Mutations in a minibinder against a Pseudomonas Immunity protein 30 domain-containing protein

Target sequence: MKFSYDLLFGLPDEKIALFCLLGAQRMEGIYDKFCKKYLDGVNANSDALRELFELLEGGGKSRLELIYNRVYSAIPDTEDYDDELADQAQCAIISTSYCISYLVEKNREMARFAVEKIFDAIDVLGEDVGMFIAAEVSWCEELINDLSAADLSDNAFVECLVVRNLGHSIPVV

Starting minibinder sequence: MSSSLQDIYERLRDALSGDRDDALRQWRVAKVPAGDQYGDDPTFQALAEAVDRYFEQGSDSESVLEAYERSAGLQPSA

Modelled complex:
Amino acid sequence: MKFSYDLLFGLPDEKIALFCLLGAQRMEGIYDKFCKKYLDGVNANSDALRELFELLEGGGKSRLELIYNRVYSAIPDTEDYDDELADQAQCAIISTSYCISYLVEKNREMARFAVEKIFDAIDVLGEDVGMFIAAEVSWCEELINDLSAADLSDNAFVECLVVRNLGHSIPVV
Amino acid sequence: MSSSLQDIYERLRDALSGDRDDALRQWRVAKVPAGDQYGDDPTFQALAEAVDRYFEQGSDSESVLEAYERSAGLQPSA
Repeated sequence: MKFSYDLLFGLPDEKIALFCLLGAQRMEGIYDKFCKKYLDGVNANSDALRELFELLEGGGKSRLELIYNRVYSAIPDTEDYDDELADQAQCAIISTSYCISYLVEKNREMARFAVEKIFDAIDVLGEDVGMFIAAEVSWCEELINDLSAADLSDNAFVECLVVRNLGHSIPVV
Repeated sequence: MSSSLQDIYERLRDALSGDRDDALRQWRVAKVPAGDQYGDDPTFQALAEAVDRYFEQGSDSESVLEAYERSAGLQPSA
């Protein structure tokens, strides 16, 4: 099963943005485990995602640049850790950085890179990867379908979507 | 925010003037998104090869600058 980026890019820009943030959100548990293990619980990724969901309501380029710099500074050098969790966490936070780049630039290559990092994070699992890829593609297709029909000003719908999204989190190593 | 190759070069040049271990960590981190965006670009490949050689073999930072400028077709200002 292979994800179709053409399907994603049939959505308007604001729905692509939400799709990518929801993808980064599915990896939040990965970076959370990493920062609890190695960074004394300091979690720049979760802080950024919280702010970015707020900024979907509206926000300026200068605030996005500030968030981007904090996220970029928190990307781990995987050579420091000798632990596959660090490889997976790097995927998670780089995906968040690409979400920010998409919000600033509306460049669809940034959205594609954000999504590719999800599949890179799955690849770190090593075994049963095909099953996890298929599950992720299936959820992504369901999300795109729901977003296609969505009214993003309907806060209850969006909140429900966020709750459903958390049930499809990417497995942590 | 994606960065241009020029922005990547400038951040790297600044890092190379500072602590060597910090510069190496910054380069290792930067290579990942830069590789996503520019992995097939010959200018980036030349820059990455020169920087890797600097950290592995102790070439000076001038060779990094020259590799980038030569691959990008830039002339030294002045």

The site was largely helical. At the binder's N-terminus, Met1 lay against target Glu65 and Tyr68, and Ser2 hydrogen-bonded to target Glu105. Along binder helix 2, Arg25, Arg28 and Asp36 formed salt bridges with target Asp80, Asp77 and Lys117, respectively, while Val29 and Val32 covered target Ile75 and Ile94. All structures and binding effects described here were computed, not measured. Every mutation was in the binder.

In trial 1, p.Ala30Val/p.Asp36Glu/p.Gln37Val was predicted to diminish binding sharply, and no reliable complex emerged. Asp36 had bonded to target Tyr98 and Lys117, Gln37 had touched target Phe113, and Ala30 had grazed target Tyr72. Glutamate kept the charge but may have been too long, although no mutation was isolated.

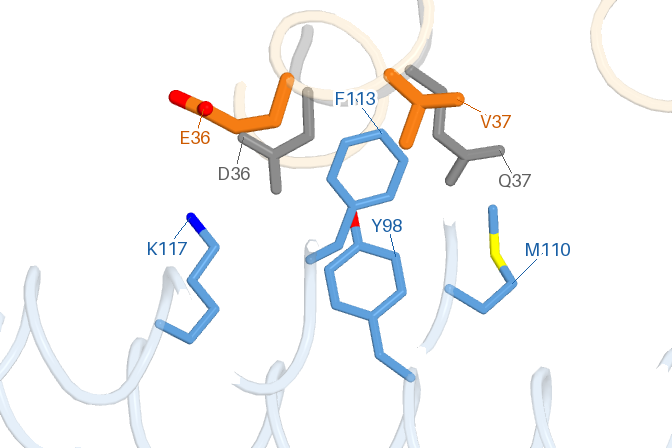
p.Asp36Glu/p.Gln37Val overlaid on the earlier pose near target Tyr98, Phe113 and Lys117, with old side chains gray, new ones orange and target residues blue. Each close-up shows one of several predicted models, with close polar atoms joined by dashes; the text goes by what most predictions agree on, which may be fewer bonds.

Trial 2, p.Arg25Lys/p.Val29Tyr/p.Asp36Tyr, ranked far below the starting design. Its placement was uncertain. Lysine retained the charge facing target Asp80, but Tyr29 added bulk beside target Ile75, and Tyr36 could not form a salt bridge with target Lys117.

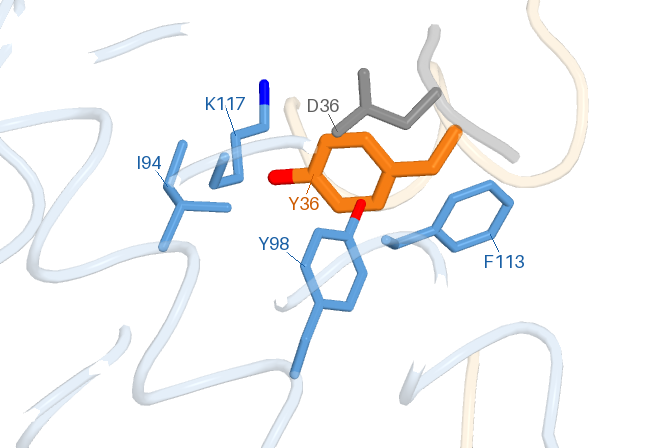
p.Asp36Tyr overlaid on the earlier pose near target Tyr98, Phe113 and Lys117.

For p.Arg11Met/p.Ala30Glu in trial 3, the predicted loss was large, with no dependable pose. Arg11 in helix 1 and Ala30 had only brushed target Tyr72, so their contacts did not explain the result.

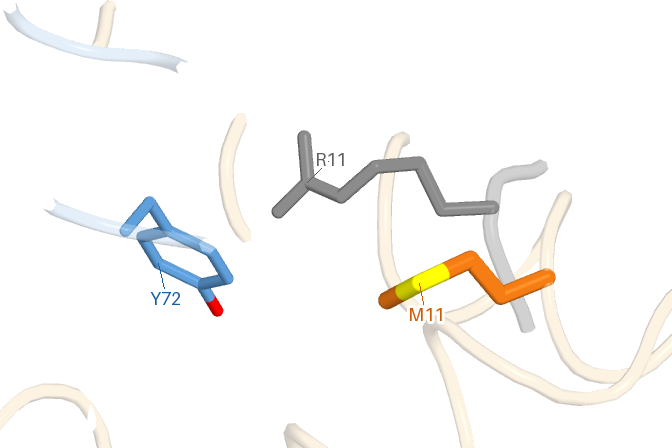
p.Arg11Met overlaid on the earlier pose beside target Tyr72.

In trial 4, p.Ser3Leu was predicted to boost binding and was carried forward. Ser3, in the N-terminal loop, had made no lasting contact, whereas leucine rested against target Tyr72. Covering that aromatic ring with a nonpolar side chain probably supplied the gain.

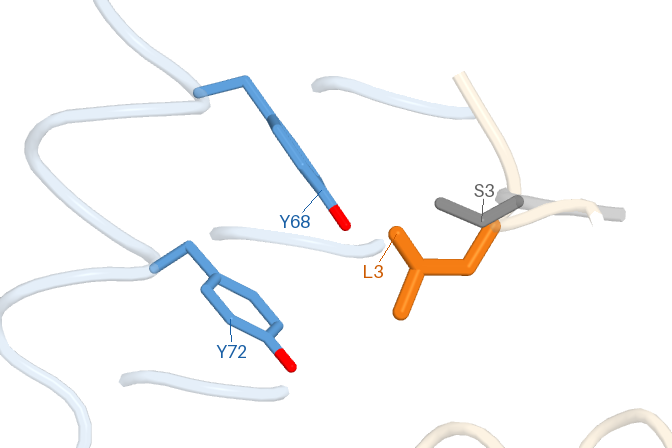
p.Ser3Leu with target Tyr68 and Tyr72.

Trial 5, p.Pro33Trp/p.Asp36Trp/p.Gln37Arg, was far inferior by the score to the best design so far. It could not be placed with confidence. Pro33 had lightly touched target Tyr72, Ile94 and Tyr98, and Gln37 had lain against target Met110 and Phe113. Two tryptophans may have crowded this face, and Asp36's charge was gone.

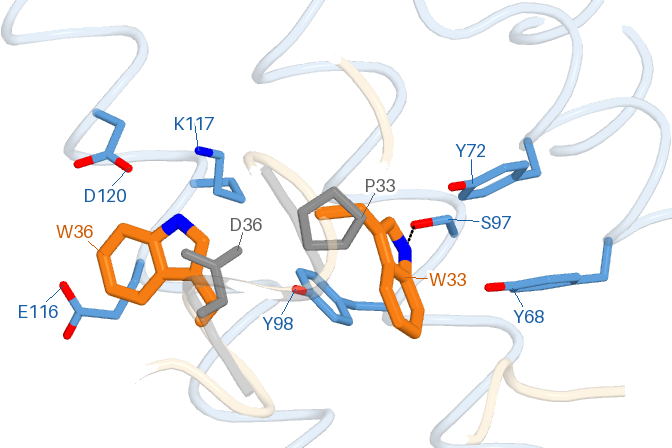
p.Pro33Trp/p.Asp36Trp with target Tyr72, Tyr98 and Lys117.

Trial 6, p.Glu10Asp/p.Leu24His/p.Pro33Ile, gave a predicted gain and became the best design so far. Ile33 packed against target Tyr72 and Ile94, with a backbone hydrogen bond to target Tyr98, although Arg25 lost its salt bridge. Positions 10 and 24 made no stable contact before or after. Isoleucine's fuller nonpolar packing was a plausible cause, but was not tested alone.

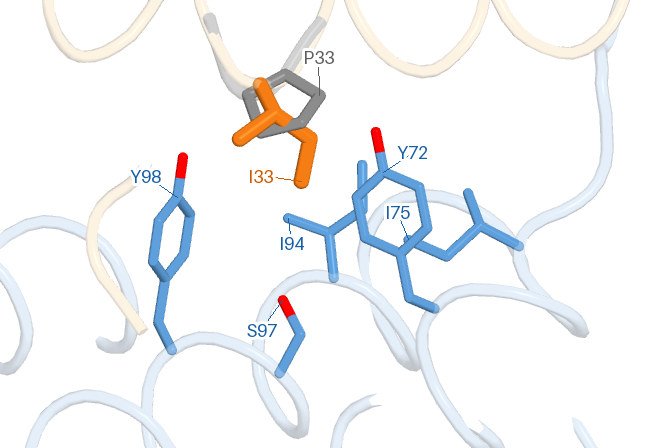
p.Pro33Ile with target Tyr72, Ile94 and Tyr98.

In trial 7, p.Met1Gln/p.Leu3Ile/p.Arg28Val was predicted to be strongly deleterious, and the binding mode was unresolved. Met1 had nestled among target Glu65, Tyr68 and Val104, while Leu3 by then only skimmed target Tyr68. Glutamine made position 1 more polar, and Val28 could not pair with target Asp77. Either could have contributed.

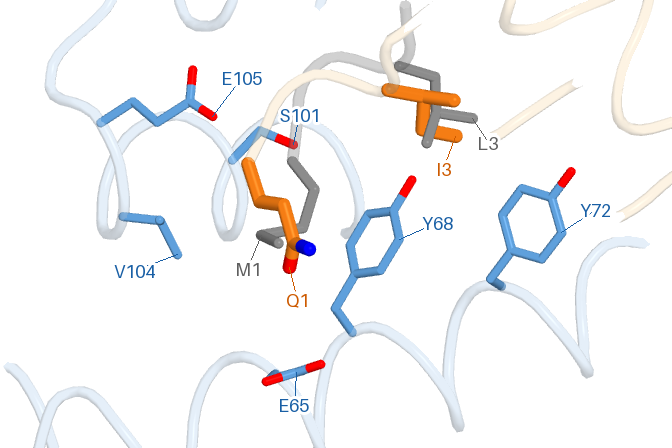
p.Met1Gln/p.Leu3Ile with target Glu65, Tyr68 and Val104.

Trial 8, p.Val29Ile/p.Asp41Asn, was predicted to be neutral and was not retained. Ile29 kept valine's contacts with target Ile75 and Asp77 and also reached target Tyr72, suggesting room for one more carbon. Loop position 41 stayed off the interface. Arg25 regained its salt bridge, while Gln37 left target Met110.

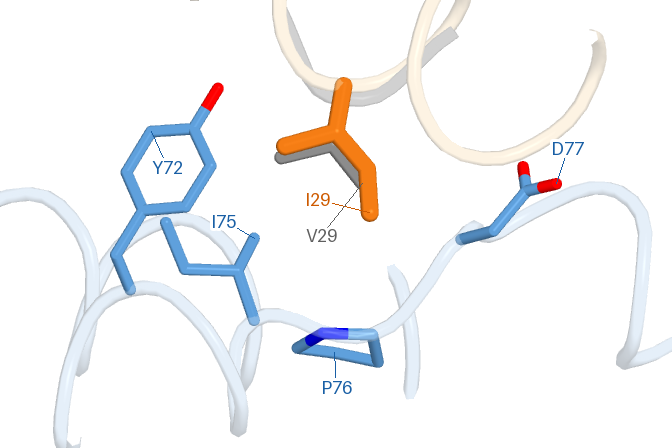
p.Val29Ile with target Tyr72, Ile75 and Asp77.

In trial 9, p.Thr43Gln/p.Phe44Trp ranked higher and was adopted. Neither helix 3 position had a persistent target contact before or after. Ile33 gained packing against target Tyr98, while Gln37 lost its packing against target Met110 and Phe113. The effect may have been indirect, through the binder's fold.

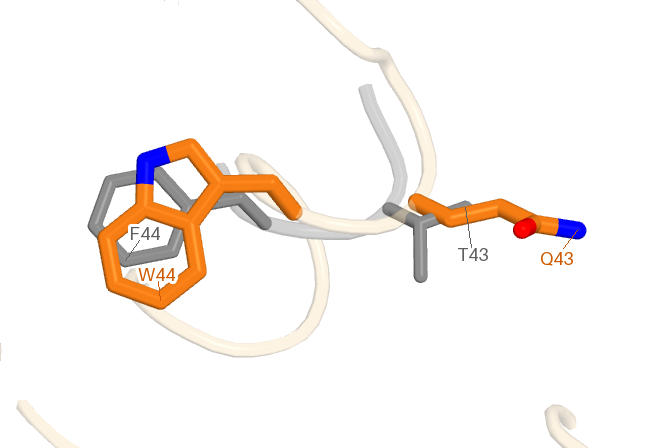
p.Thr43Gln/p.Phe44Trp, with no target residue close enough to be drawn.

A single mutation, p.Val32His, produced a large predicted loss in trial 10. Valine had sat against target Ile94, whereas histidine only grazed target Gln90. Ile33 also left target Tyr98, and Met1 lost its backbone bond to target Tyr68, though Arg11 gained a hydrogen bond to target Asn69. The larger, polar ring apparently suited this nonpolar spot poorly.

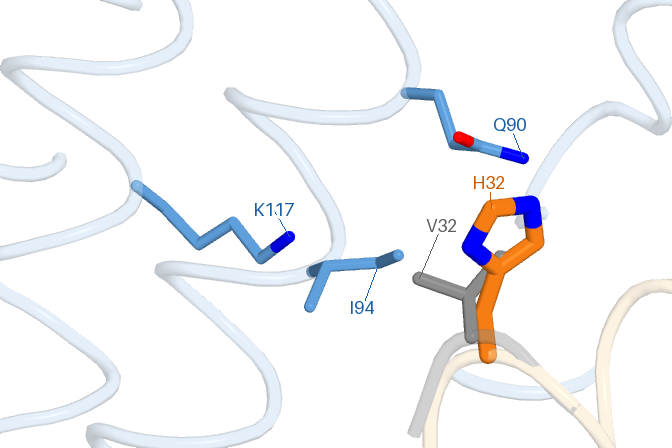
p.Val32His with target Gln90, Ile94 and Lys117.

Trial 11, p.Met1Trp/p.Arg28His/p.Ile33Pro, ranked much lower than the best design so far. Trp1 kept methionine's packing partners but lost the backbone bond to target Tyr68. His28 offered target Asp77 a hydrogen bond in place of a salt bridge. Pro33 gave up packing against target Tyr72 and Ile94 and hardly reached Tyr98. Weaker charge pairing and thinner packing may both have mattered.

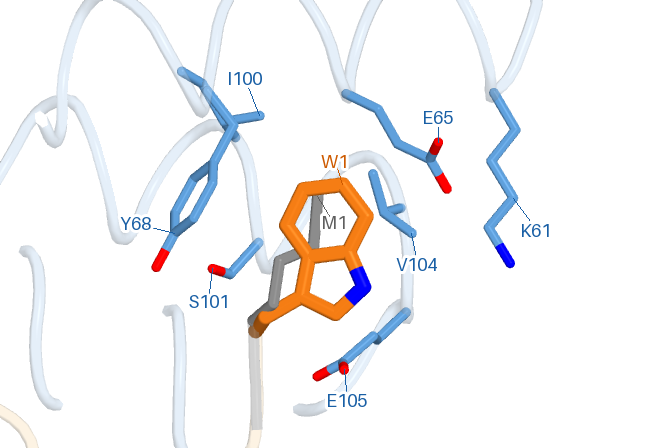
p.Met1Trp with target Glu65, Tyr68 and Val104.

In trial 12, p.Arg28Ala/p.Val29Ala/p.Val32Thr was predicted to diminish binding greatly. Ala28 lost the salt bridge to target Asp77 and the contact with Glu79, and Ala29 retained only target Ile75. Thr32 still met target Ile94, but with a more polar side chain. New Arg11 contacts with target Asn69 and Tyr72 evidently did not compensate.

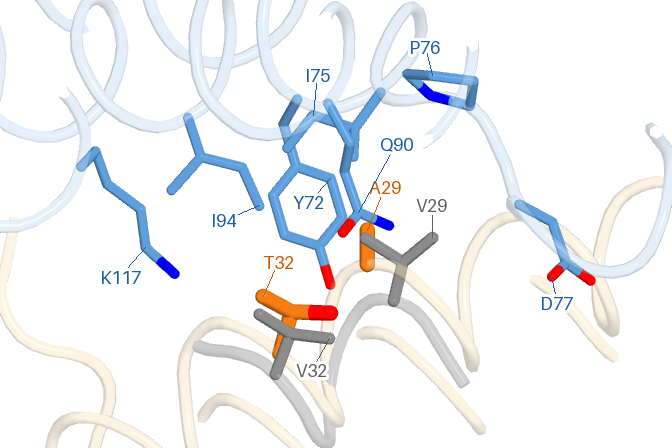
p.Val29Ala/p.Val32Thr with target Ile75, Asp77 and Ile94.

Trial 13, p.Ser2Arg/p.Val32Thr, was inferior by the score. Arg2 lost both of serine's hydrogen bonds to target Glu105, despite its complementary charge. Thr32 only brushed target Ile94, and Ile33 left target Tyr98, although Gln37 regained target Phe113. Serine's small size and valine's nonpolar surface may each have fitted better.

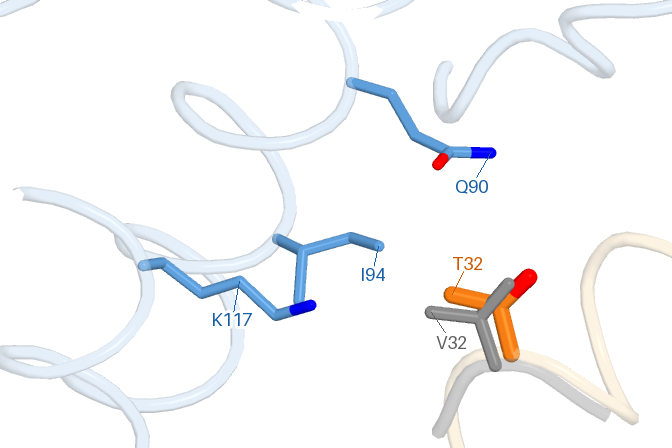
p.Val32Thr with target Gln90, Ile94 and Lys117.

For trial 14, p.Arg25Phe/p.Arg28Tyr/p.Asp36Tyr, the predicted loss was severe, and no credible pose was found. Aromatic rings replaced both arginines beside target Asp77 and the aspartate paired with target Lys117, probably spoiling the charge match at both ends of helix 2.

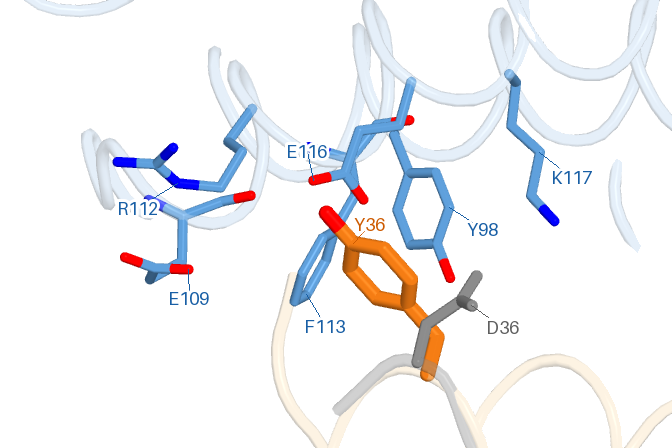
p.Asp36Tyr overlaid on the earlier pose near target Tyr98, Phe113 and Lys117.

Trial 15, p.Arg25Gln/p.Val29Arg/p.Gln37Val, ranked far lower, without a trustworthy complex. Gln25 removed a positive charge beside target Asp77, and Arg29 put a long, charged side chain where valine had covered target Ile75. Gln37 had scarcely touched target Phe113. The individual effects could not be separated.

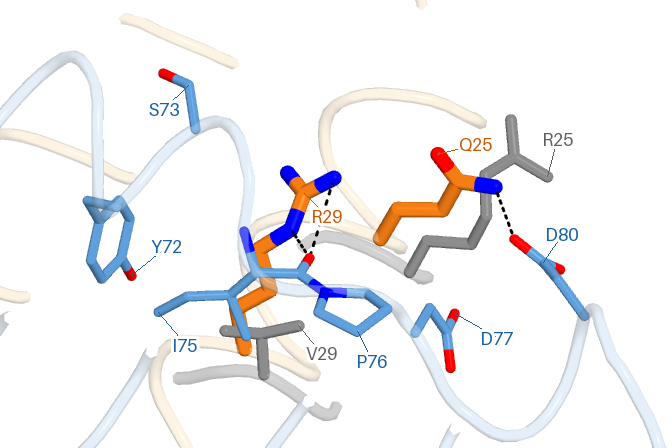
p.Val29Arg/p.Arg25Gln overlaid on the earlier pose near target Ile75, Asp77 and Asp80.

In trial 16, p.Arg11Lys/p.Tyr54Arg/p.Gln57Glu was predicted to be beneficial and was kept. Lys11 lay against target Tyr72, perhaps through its aliphatic stem, where arginine had made no lasting contact. Helix 3 positions 54 and 57 remained off the interface. Ser2 gained a hydrogen bond to target Asn107 and Val32 reached target Gln90, while Met1 lost its backbone bond to target Tyr68. No single mutation could be credited.

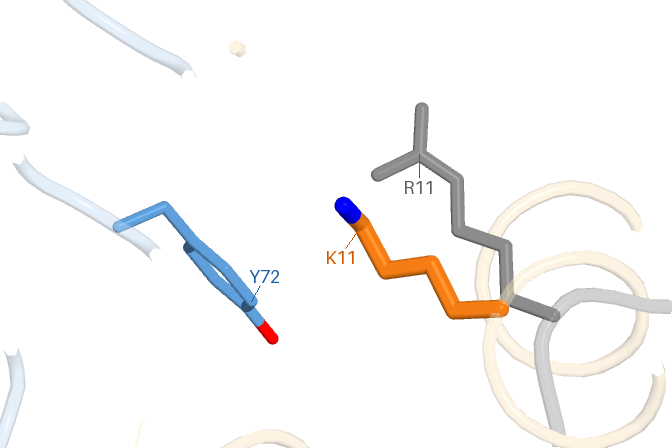
p.Arg11Lys beside target Tyr72.

The best design overall combined the mutations of trials 4, 6, 9 and 16. It ranked far above the start, with a confidently predicted interface.

Final sequence: MSLSLQDIYDKLRDALSGDRDDAHRQWRVAKVIAGDQYGDDPQWQALAEAVDRRFEEGSDSESVLEAYERSAGLQPSA

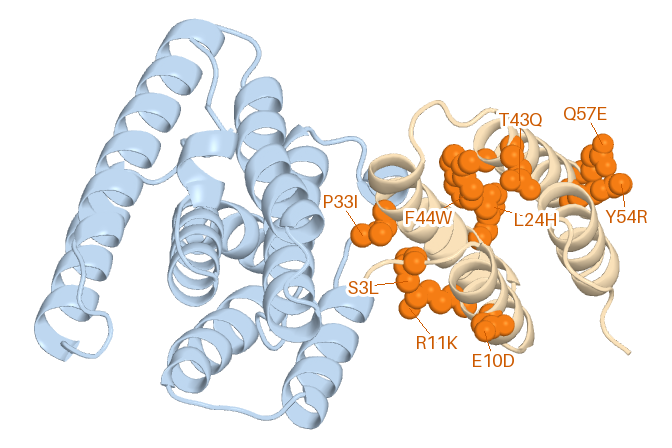
The final complex, with the target pale blue, the binder pale orange and side chains differing from the start as orange spheres.

The predictions favored a binder helix 2 with charged ends and a compact nonpolar middle. Arg25 and Arg28 matched target Asp80 and Asp77, and Asp36 engaged target Tyr98 and Lys117. Between them, the preferred residues were valine or isoleucine at 29 against target Ile75, and Val32 and Ile33 against target Ile94. Met1 against target Tyr68 and Val104, and a small hydrogen-bonding Ser2 at target Glu105, held the N-terminus. Target Tyr72 offered extra packing, first to Leu3 and finally to Lys11.

The clearest thing to avoid was histidine at binder position 32. Variants that removed the charges at 25, 28 or 36, or put aromatic or charged side chains at 29 or tryptophan at 33, also ranked poorly, though always alongside other mutations.